The target is a DUF951 domain-containing protein from Chloroflexota: MTQLDIQVDDVVHLRKQHPCGGWQWRVFRIGADIGIVCLTCHRRLMLPRHKFRKAIKTIEHRRSAQPENGDSLLLSESSTSGNP

The starting antibody Fv, with heavy (HC) and light (LC) chains each numbered sequentially: VH: QVQLVESGGGVVRPGRSLRLSCAASGFTFSESVMNWVRQAPGKGLEWVAYISAYTSKAYYRDSVKGRFTISRDDSKNTLYLQMNSLRTEDTAVYYCARKALSPIPGEGIVSIMDVWGLGTTVTVSS VL: DIVMTQSPLSLSVTPGEPASISCRSSQSLLQDGVGDDLDWYLQKPGHSPQLLIYLSSNRFSGVPDRFSGSGSGTEYTLKISRVEAEDVGVYYCMQNLQDPYTFGQGTKLEIK

Predicted complex (target, then binder):
Amino acid sequence: MTQLDIQVDDVVHLRKQHPCGGWQWRVFRIGADIGIVCLTCHRRLMLPRHKFRKAIKTIEHRRSAQPENGDSLLLSESSTSGNP
Amino acid sequence: QVQLVESGGGVVRPGRSLRLSCAASGFTFSESVMNWVRQAPGKGLEWVAYISAYTSKAYYRDSVKGRFTISRDDSKNTLYLQMNSLRTEDTAVYYCARKALSPIPGEGIVSIMDVWGLGTTVTVSS
Amino acid sequence: DIVMTQSPLSLSVTPGEPASISCRSSQSLLQDGVGDDLDWYLQKPGHSPQLLIYLSSNRFSGVPDRFSGSGSGTEYTLKISRVEAEDVGVYYCMQNLQDPYTFGQGTKLEIK
């Protein structure tokens, strides 16, 4: 059993196509539920962690925290390690 | 800075066609959901269509479906509305509006129609 | 389709006095964990619409704090604490929950 390693701003590809034709969603909130927004039509969803885990096909980590601007509203409590 | 400019409106008879254009500048057009919203003389706002970012999938209100085609050319930062089989009830000012993802302090993200063009007038009369 | 109903349709206000505009939806606009997907616009005479409030209660950038939004579920209110001459125009609520996106009929605000 492996805990999902997700961060705010990660892009996920879901197994099921959204009716708008999109597959990719950006994570905007991580808490008891996971908040995702469709990059194609901008619809937002909140999913329990277990449903989110079942729904994802792949995860693409976007960027590490932005130290100089520090003020990105999309920044999460993500680790600063593993930065490209 | 961020700007939308519509063009292509005019006066036409019922049954004819017009093509509207909306030139965008000052933002990443390809990432935005783009909309047409219209307003008949003396009336309220009525959403007409949107086209998704990236996949360019189109959605229409029922009364224009099959007659209107929304499209985009991301290389030219331009949104289009092809209007065929025009009717008198299509007479309106047509606005182009972007729907952009905007961060909410402490709350996450929202998609809002934050930028609108000045509109272009379409008159369909016999 | 979600029907949006505004009241009143016309409002005449003495400058400096408050104004209140109601908007009712035919179904809930609440999205659990996200909020109420109800936006408010102002269309000043001769101008295109401009966003005032999003997610029922959040003021858009540059909107004066005399504007406030509230409500949840199916009933929403826009309030102006002290109406100014520049507030003249037509106010629209819009549900931002699902296509087809729909607007209320508009409320015309005039200065008495």
């Amino acid at each position: 059993m492996t805990q999902l390693d997700i961060q705010v701003d990660d892009v996920v590809h879901l197994r099921k196509q959204h009716p708008c034709g999109g597959w990719q969603w950006r994570v905007f909130r991580i808490g008891a539920d996971i908040g995702i927004v469709c990059l194609t039509c901008h619809r937002r969803l909140m999913l329990p962690r277990h449903k989110f885990r079942k729904a994802i096909k792949t995860i693409e980590h976007r960027r590490s925290a932005q130290p100089e601007n520090g003020d990105s509203l999309l920044l999460s409590e993500s680790s600063t390690s593993g930065n490209p | 800075q961020v700007q939308l400019v519509e063009s292509g409106g005019g006066v036409v008879r019922p049954g004819r066609s017009l093509r509207l254009s909306c030139a965008a500048s000052g933002f990443t057009f390809s990432e935005s959901v783009m909309n047409w919203v219209r307003q008949a003389p003396g009336k309220g706002l009525e959403w007409v269509a949107y086209i998704s970012a990236y996949t360019s999938k189109a959605y229409y209100r029922d009364s224009v479906k099959g007659r209107f085609t929304i499209s985009r050319d991301d290389s030219k930062n331009t949104l289009y509305l092809q209007m065929n089989s025009l009717r008198t009830e299509d007479t309106a000012v047509y606005y182009c509006a972007r729907k952009a993802l905007s961060p909410i302090p402490g709350e996450g993200i929202v998609s809002i129609m934050d930028v609108w063009g000045l509109g272009t007038t379409v008159t369909v009369s016999s | 389709d979600i029907v949006m109903t505004q009241s009143p349709l016309s409002l005449s206000v003495t400058p400096g006095e408050p104004a209140s505009i109601s908007c009712r939806s035919s179904q809930s606009l609440l999205q659990d964990g996200v909020g109420d997907d109800l936006d408010w616009y102002l269309q000043k005479p001769g101008h295109s619409p401009q966003l005032l409030i999003y997610l029922s209660s959040n003021r858009f950038s540059g909107v004066p704090d005399r504007f406030s939004g509230s409500g949840s579920g199916t009933e929403y209110t826009l309030k102006i604490s002290r109406v100014e001459a520049e507030d003249v125009g037509v106010y629209y609520c819009m549900q931002n929950l699902q296509d087809p996106y729909t607007f209320g009929q508009g409320t015309k605000l005039e200065i008495k």

All structures and binding effects described here are computed predictions, not measurements.

## Variant 1

What does HC I109Y/LC V34I do?

It comes out behind the start in the prediction. HC I109, in CDR-H3, rests against target F28, V37 and R44, while LC V34, in CDR-L1, meets target R44. Tyrosine may be too bulky, but the variant has no reliable pose, and neither mutation is isolated.

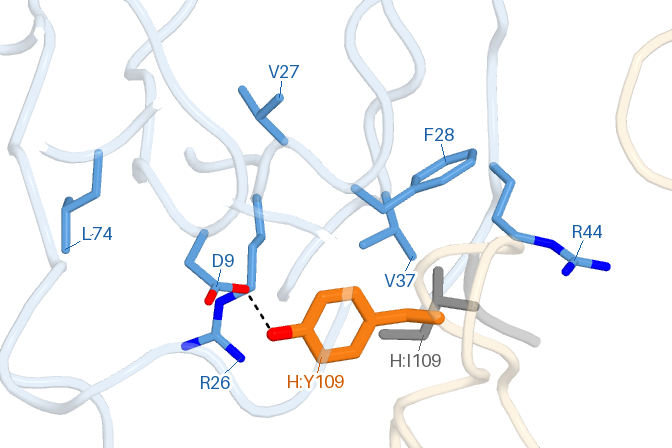
HC I109Y near target F28, V37 and R44, with the old side chain gray, the new one orange and target residues blue. These views use one predicted model apiece and draw its polar contacts as dashes; the description keeps to bonds found in a majority of the models.

## Variant 2

How does HC A53H/V110L fare?

It underperforms in silico. HC A53, in CDR-H2, hydrogen-bonds backbone to backbone with target T40, and HC V110 lies against target R44. Larger side chains could crowd either spot, though the variant's placement is uncertain.

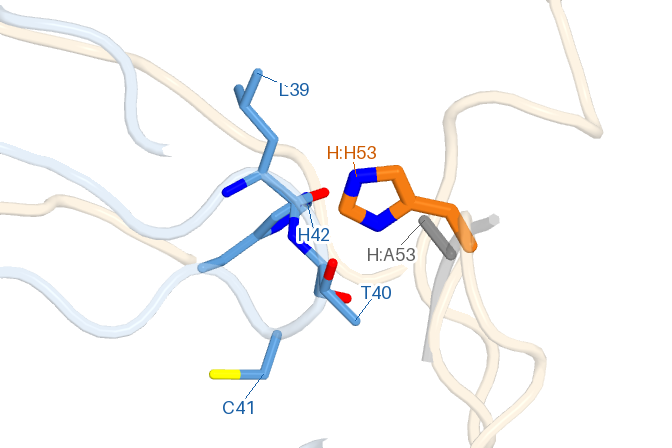
HC A53H, overlaid on the earlier pose, beside target T40 and C41.

## Variant 3

What follows from the arginines of HC Y54R/L101R?

They are predicted to weaken binding. HC Y54 contacts target L39, and HC L101, in CDR-H3, covers target V37 and H42. No dependable pose emerges, but charge plausibly suits this largely nonpolar patch poorly.

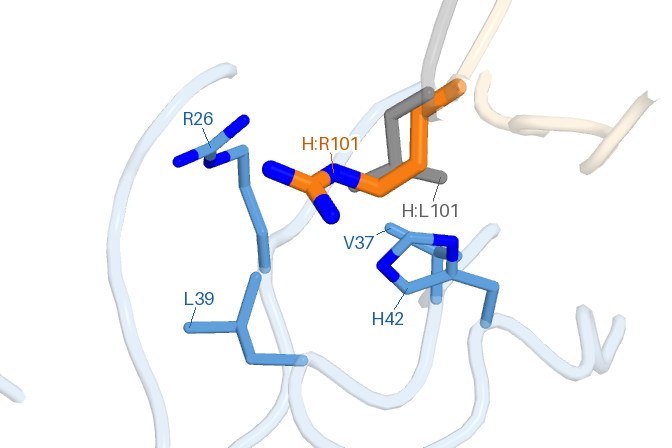
HC L101R, overlaid on the earlier pose, near target V37, L39 and H42.

## Variant 4

Does the extra carbon of LC V34L matter?

It brings a large predicted gain, and this variant becomes the reference. Valine meets only target R44, whereas leucine also reaches F28 and M46 and adds a backbone hydrogen bond to R44. As the pose shifts, HC I109 stops packing against target R44, and LC Q31 loses its bond to that residue's backbone. The wider hydrophobic contact apparently outweighs these losses.

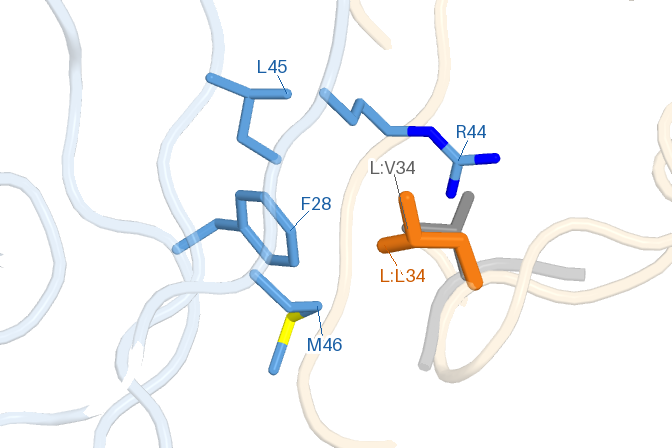
LC V34L among target F28, R44, L45 and M46.

## Variant 5

What about a charge there, LC L34E?

The variant is far inferior by the score. Glutamate keeps contact with target F28 and R44 and forms a salt bridge with R29, but gives up M46 and the backbone bond to R44. HC E31 also loses its backbone bond to target H42. The ion pair seems a poor trade for leucine's nonpolar fit.

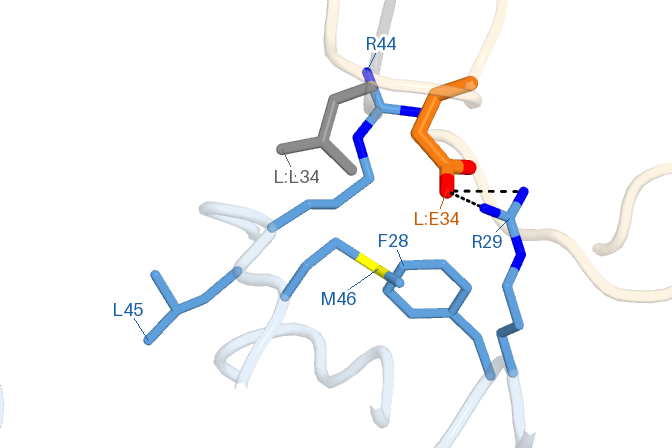
LC L34E with target F28, R29, R44 and M46.

## Variant 6

How does CDR-H3 respond to HC S102I/I109Q?

The predicted loss is large. HC S102 has no lasting target contact, while HC I109 sits on target F28 and V37. A polar amide on that hydrophobic surface is the likelier cause, although the mutations come together and leave the pose unresolved.

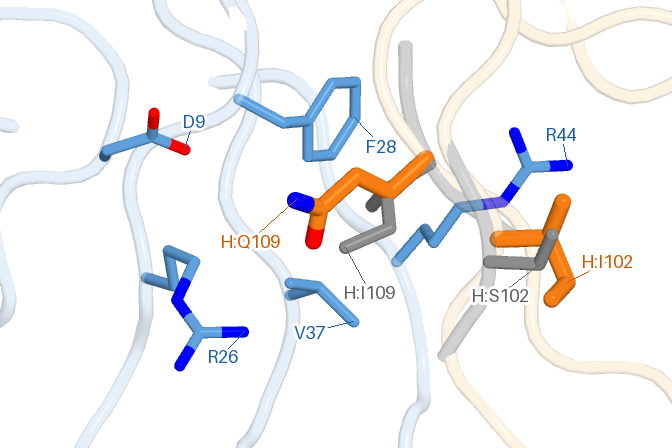
HC S102I/I109Q with target F28, V37 and R44.

## Variant 7

Where does HC A100Q/L101S rank?

It falls far behind in the prediction. HC A100 only grazes target H42, but HC L101 presses against V37 and H42 of the target. Serine probably cannot cover that surface, though the glutamine may contribute and no trustworthy pose is available.

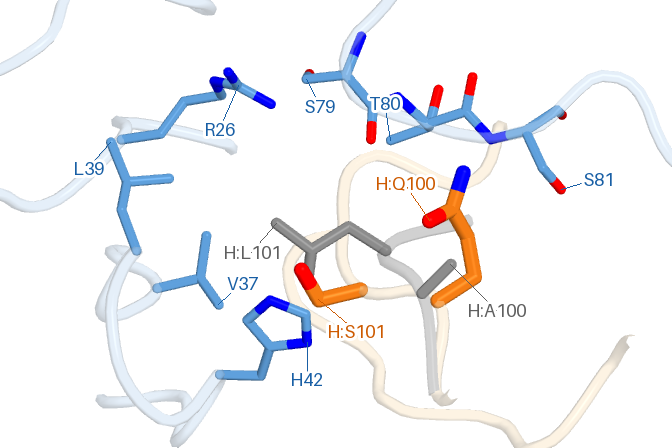
HC A100Q/L101S, overlaid on the earlier pose, near target V37 and H42.

## Variant 8

What is the effect of HC Y50R/S52N in CDR-H2?

The pair outperforms in silico and joins the reference. HC N52 extends serine's contact with target T40 to C41, and HC R50 brushes target C41 where tyrosine had no stable contact. The pose moves, and HC T55 leaves target T40. Fuller coverage of this loop may explain the gain, but neither mutation can take sole credit.

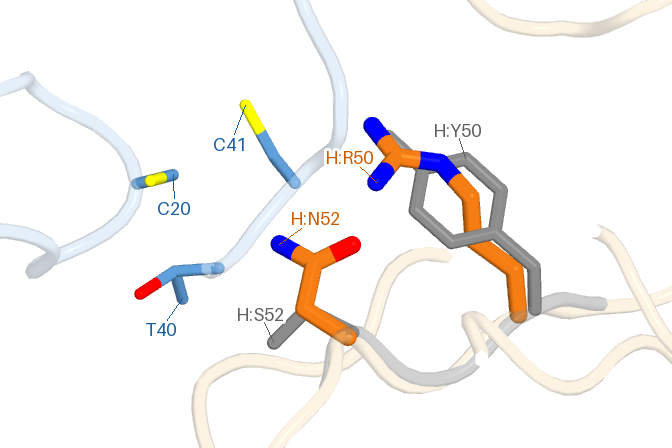
HC Y50R/S52N beside target C20, T40 and C41.

## Variant 9

How does an aromatic ring, HC V110Y, compare?

It underperforms badly in silico. Valine lightly touches target R44, while tyrosine finds no steady partner in a shifted pose. Losing so slight a contact does not explain so large a drop.

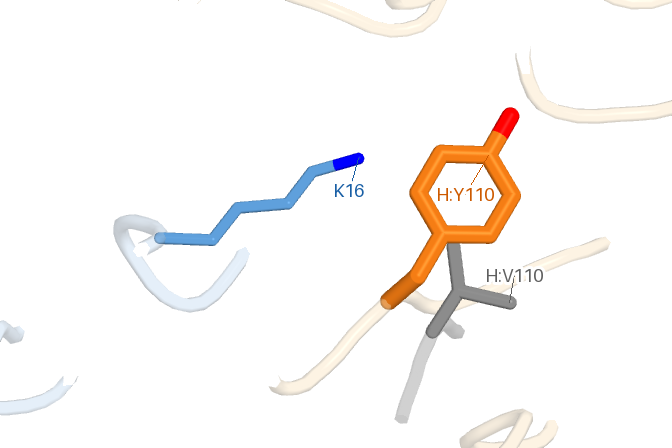
HC V110Y and target K16, with the old binder overlaid on the new pose.

## Variant 10

What comes of the polar exchange HC S111N?

It is predicted to weaken binding greatly. Both residues hydrogen-bond to and lie against target H42. However, the pose shifts: HC I109 gains target R26, and LC D37 loses its salt bridge with target R44. Accommodating the longer side chain may strain the interface elsewhere.

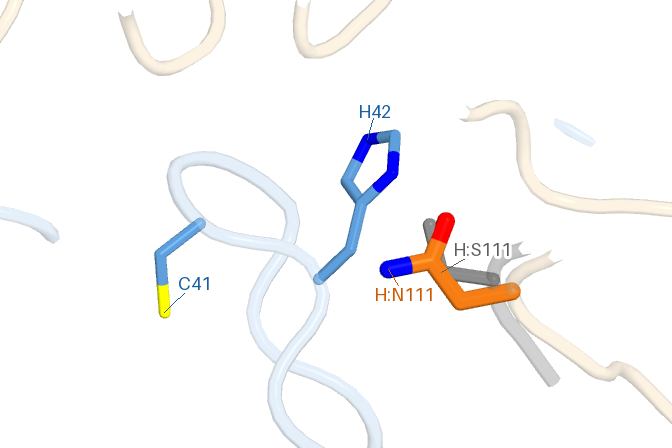
HC S111N by target C41 and H42, with the old binder overlaid on the new pose.

## Variant 11

What happens with HC E107L/LC S57D?

It comes out ahead in the prediction and becomes the reference. HC 107 keeps its backbone bond to target R29, and LC 57, in CDR-L2, still makes no steady contact, so the local contacts offer no explanation.

The gain may come from the altered pose. HC I109 picks up target R26, LC L34 adds target L45, and the LC D37 salt bridge moves from target R44 to R43. Meanwhile, HC L101 leaves target V37, and HC I109 loses its backbone bond to target R44.

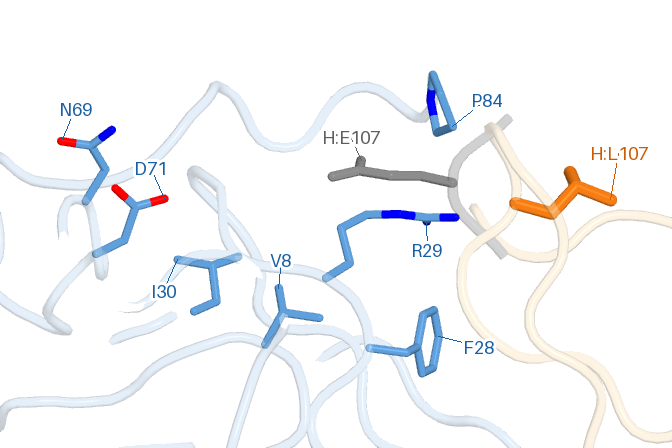
HC E107L near target F28, R29 and I30.

## Variant 12

How does the similarly sized amide of HC L101N perform?

It gives a large predicted loss. Leucine lies against target H42, and with asparagine the complex cannot be placed reliably. This lone mutation suggests that the position needs nonpolar character as well as size.

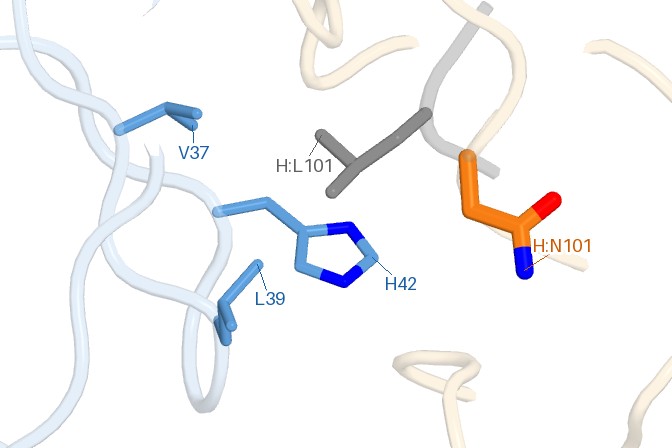
HC L101N near target V37, L39 and H42.

## Variant 13

What do the isoleucines of HC V33I/LC L34I change?

They leave the design far inferior by the score. HC 33, in CDR-H1, retains target C41 and H42, but LC 34 loses target F28, L45, M46 and its backbone bond to R44. LC D37 and L97 both release target R43, although HC Y54 gains target L39. This points toward isoleucine's branching at LC 34, without isolating it.

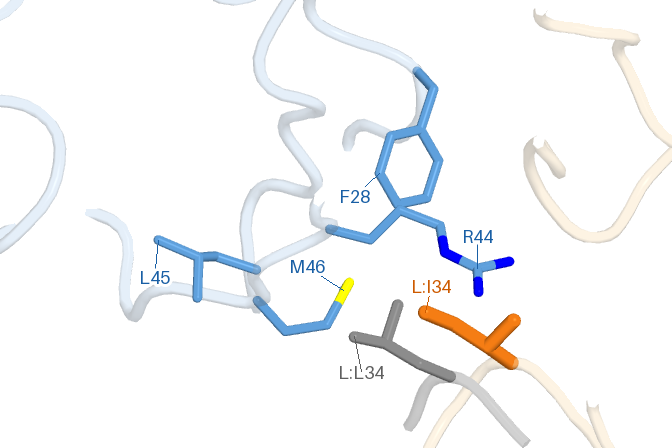
LC L34I with target F28, R44, L45 and M46.

## Variant 14

How does HC L101V/LC L55F turn out?

It lands far behind in the prediction. HC L101 contacts target H42, while LC L55 only skims target R44. Valine may be too short or phenylalanine too large, and the uncertain pose cannot settle which.

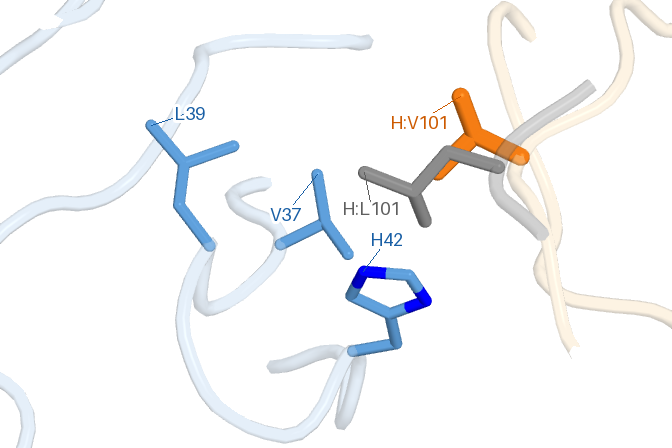
HC L101V near target V37, L39 and H42.

## Variant 15

Does lengthening an amide, HC N52Q, make a difference?

The result is a predicted loss. Glutamine meets target T40 and C41 just as asparagine does, so the contacts give no reason. Its extra flexibility is a possible cost.

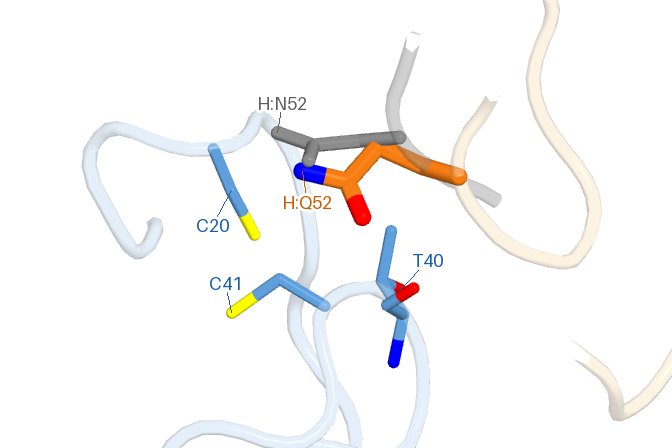
HC N52Q beside target C20, T40 and C41.

## Variant 16

What does HC V33Q do in CDR-H1?

It is predicted to weaken binding sharply. Valine fits against target C41 and H42, whereas glutamine scarcely reaches them once the pose shifts. A compact nonpolar group seems better matched here.

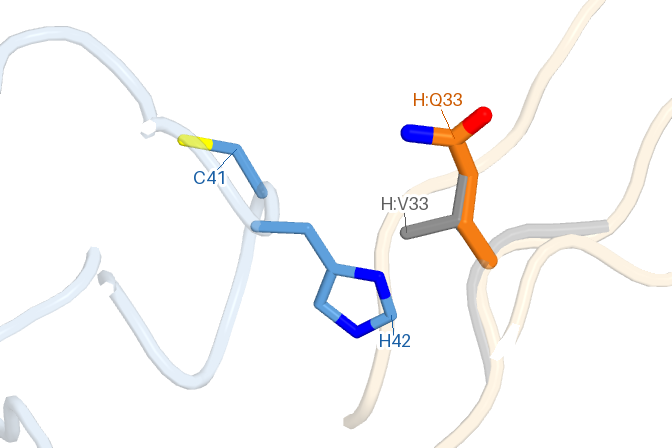
HC V33Q by target C41 and H42, with the old binder overlaid on the new pose.

## Variant 17

Where does LC L34V/S56N stand?

It underperforms in silico. Valine keeps target R44 and L45 but loses F28, M46 and the backbone bond to R44, while LC 56 stays without a stable contact. HC I109 and LC Q31 regain hydrogen bonds to target R44, apparently too little to replace leucine's reach.

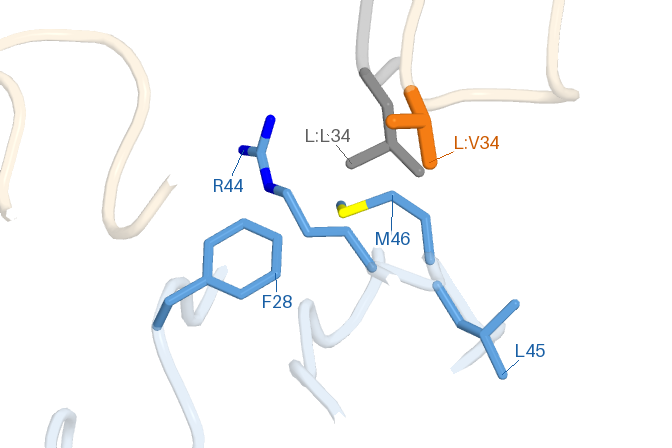
LC L34V with target F28, R44, L45 and M46.

## What the predictions favor

The best design is variant 11, which carries HC Y50R/S52N/E107L and LC V34L/S57D and comes out far ahead of the start in the prediction: VH: QVQLVESGGGVVRPGRSLRLSCAASGFTFSESVMNWVRQAPGKGLEWVARINAYTSKAYYRDSVKGRFTISRDDSKNTLYLQMNSLRTEDTAVYYCARKALSPIPGLGIVSIMDVWGLGTTVTVSS VL: DIVMTQSPLSLSVTPGEPASISCRSSQSLLQDGLGDDLDWYLQKPGHSPQLLIYLSDNRFSGVPDRFSGSGSGTEYTLKISRVEAEDVGVYYCMQNLQDPYTFGQGTKLEIK

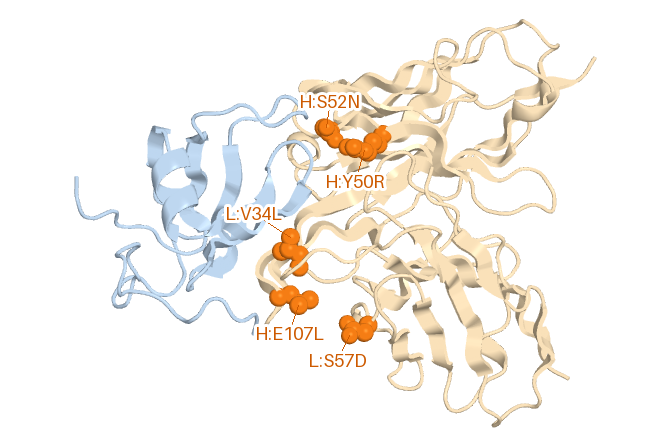
The final complex, with the target pale blue, the binder pale orange and side chains that differ from the start as orange spheres.

The clearest preference is leucine at LC 34, spanning target F28, R44, L45 and M46. Aliphatic side chains are also favored at HC I109, against target R26, F28 and V37, and at HC V33 and L101, around target H42.

Short polar residues complete the modelled fit: HC S111 bonds to target H42, HC N52 lies against target T40 and C41, and LC D37 pairs with target R43. HC R50 is supported only together with N52, and HC L107 only with LC D57.

The predictions argue against polar or charged replacements at the aliphatic positions, beta-branched residues at LC 34, longer side chains than HC N52 and S111, and tyrosine at HC 110.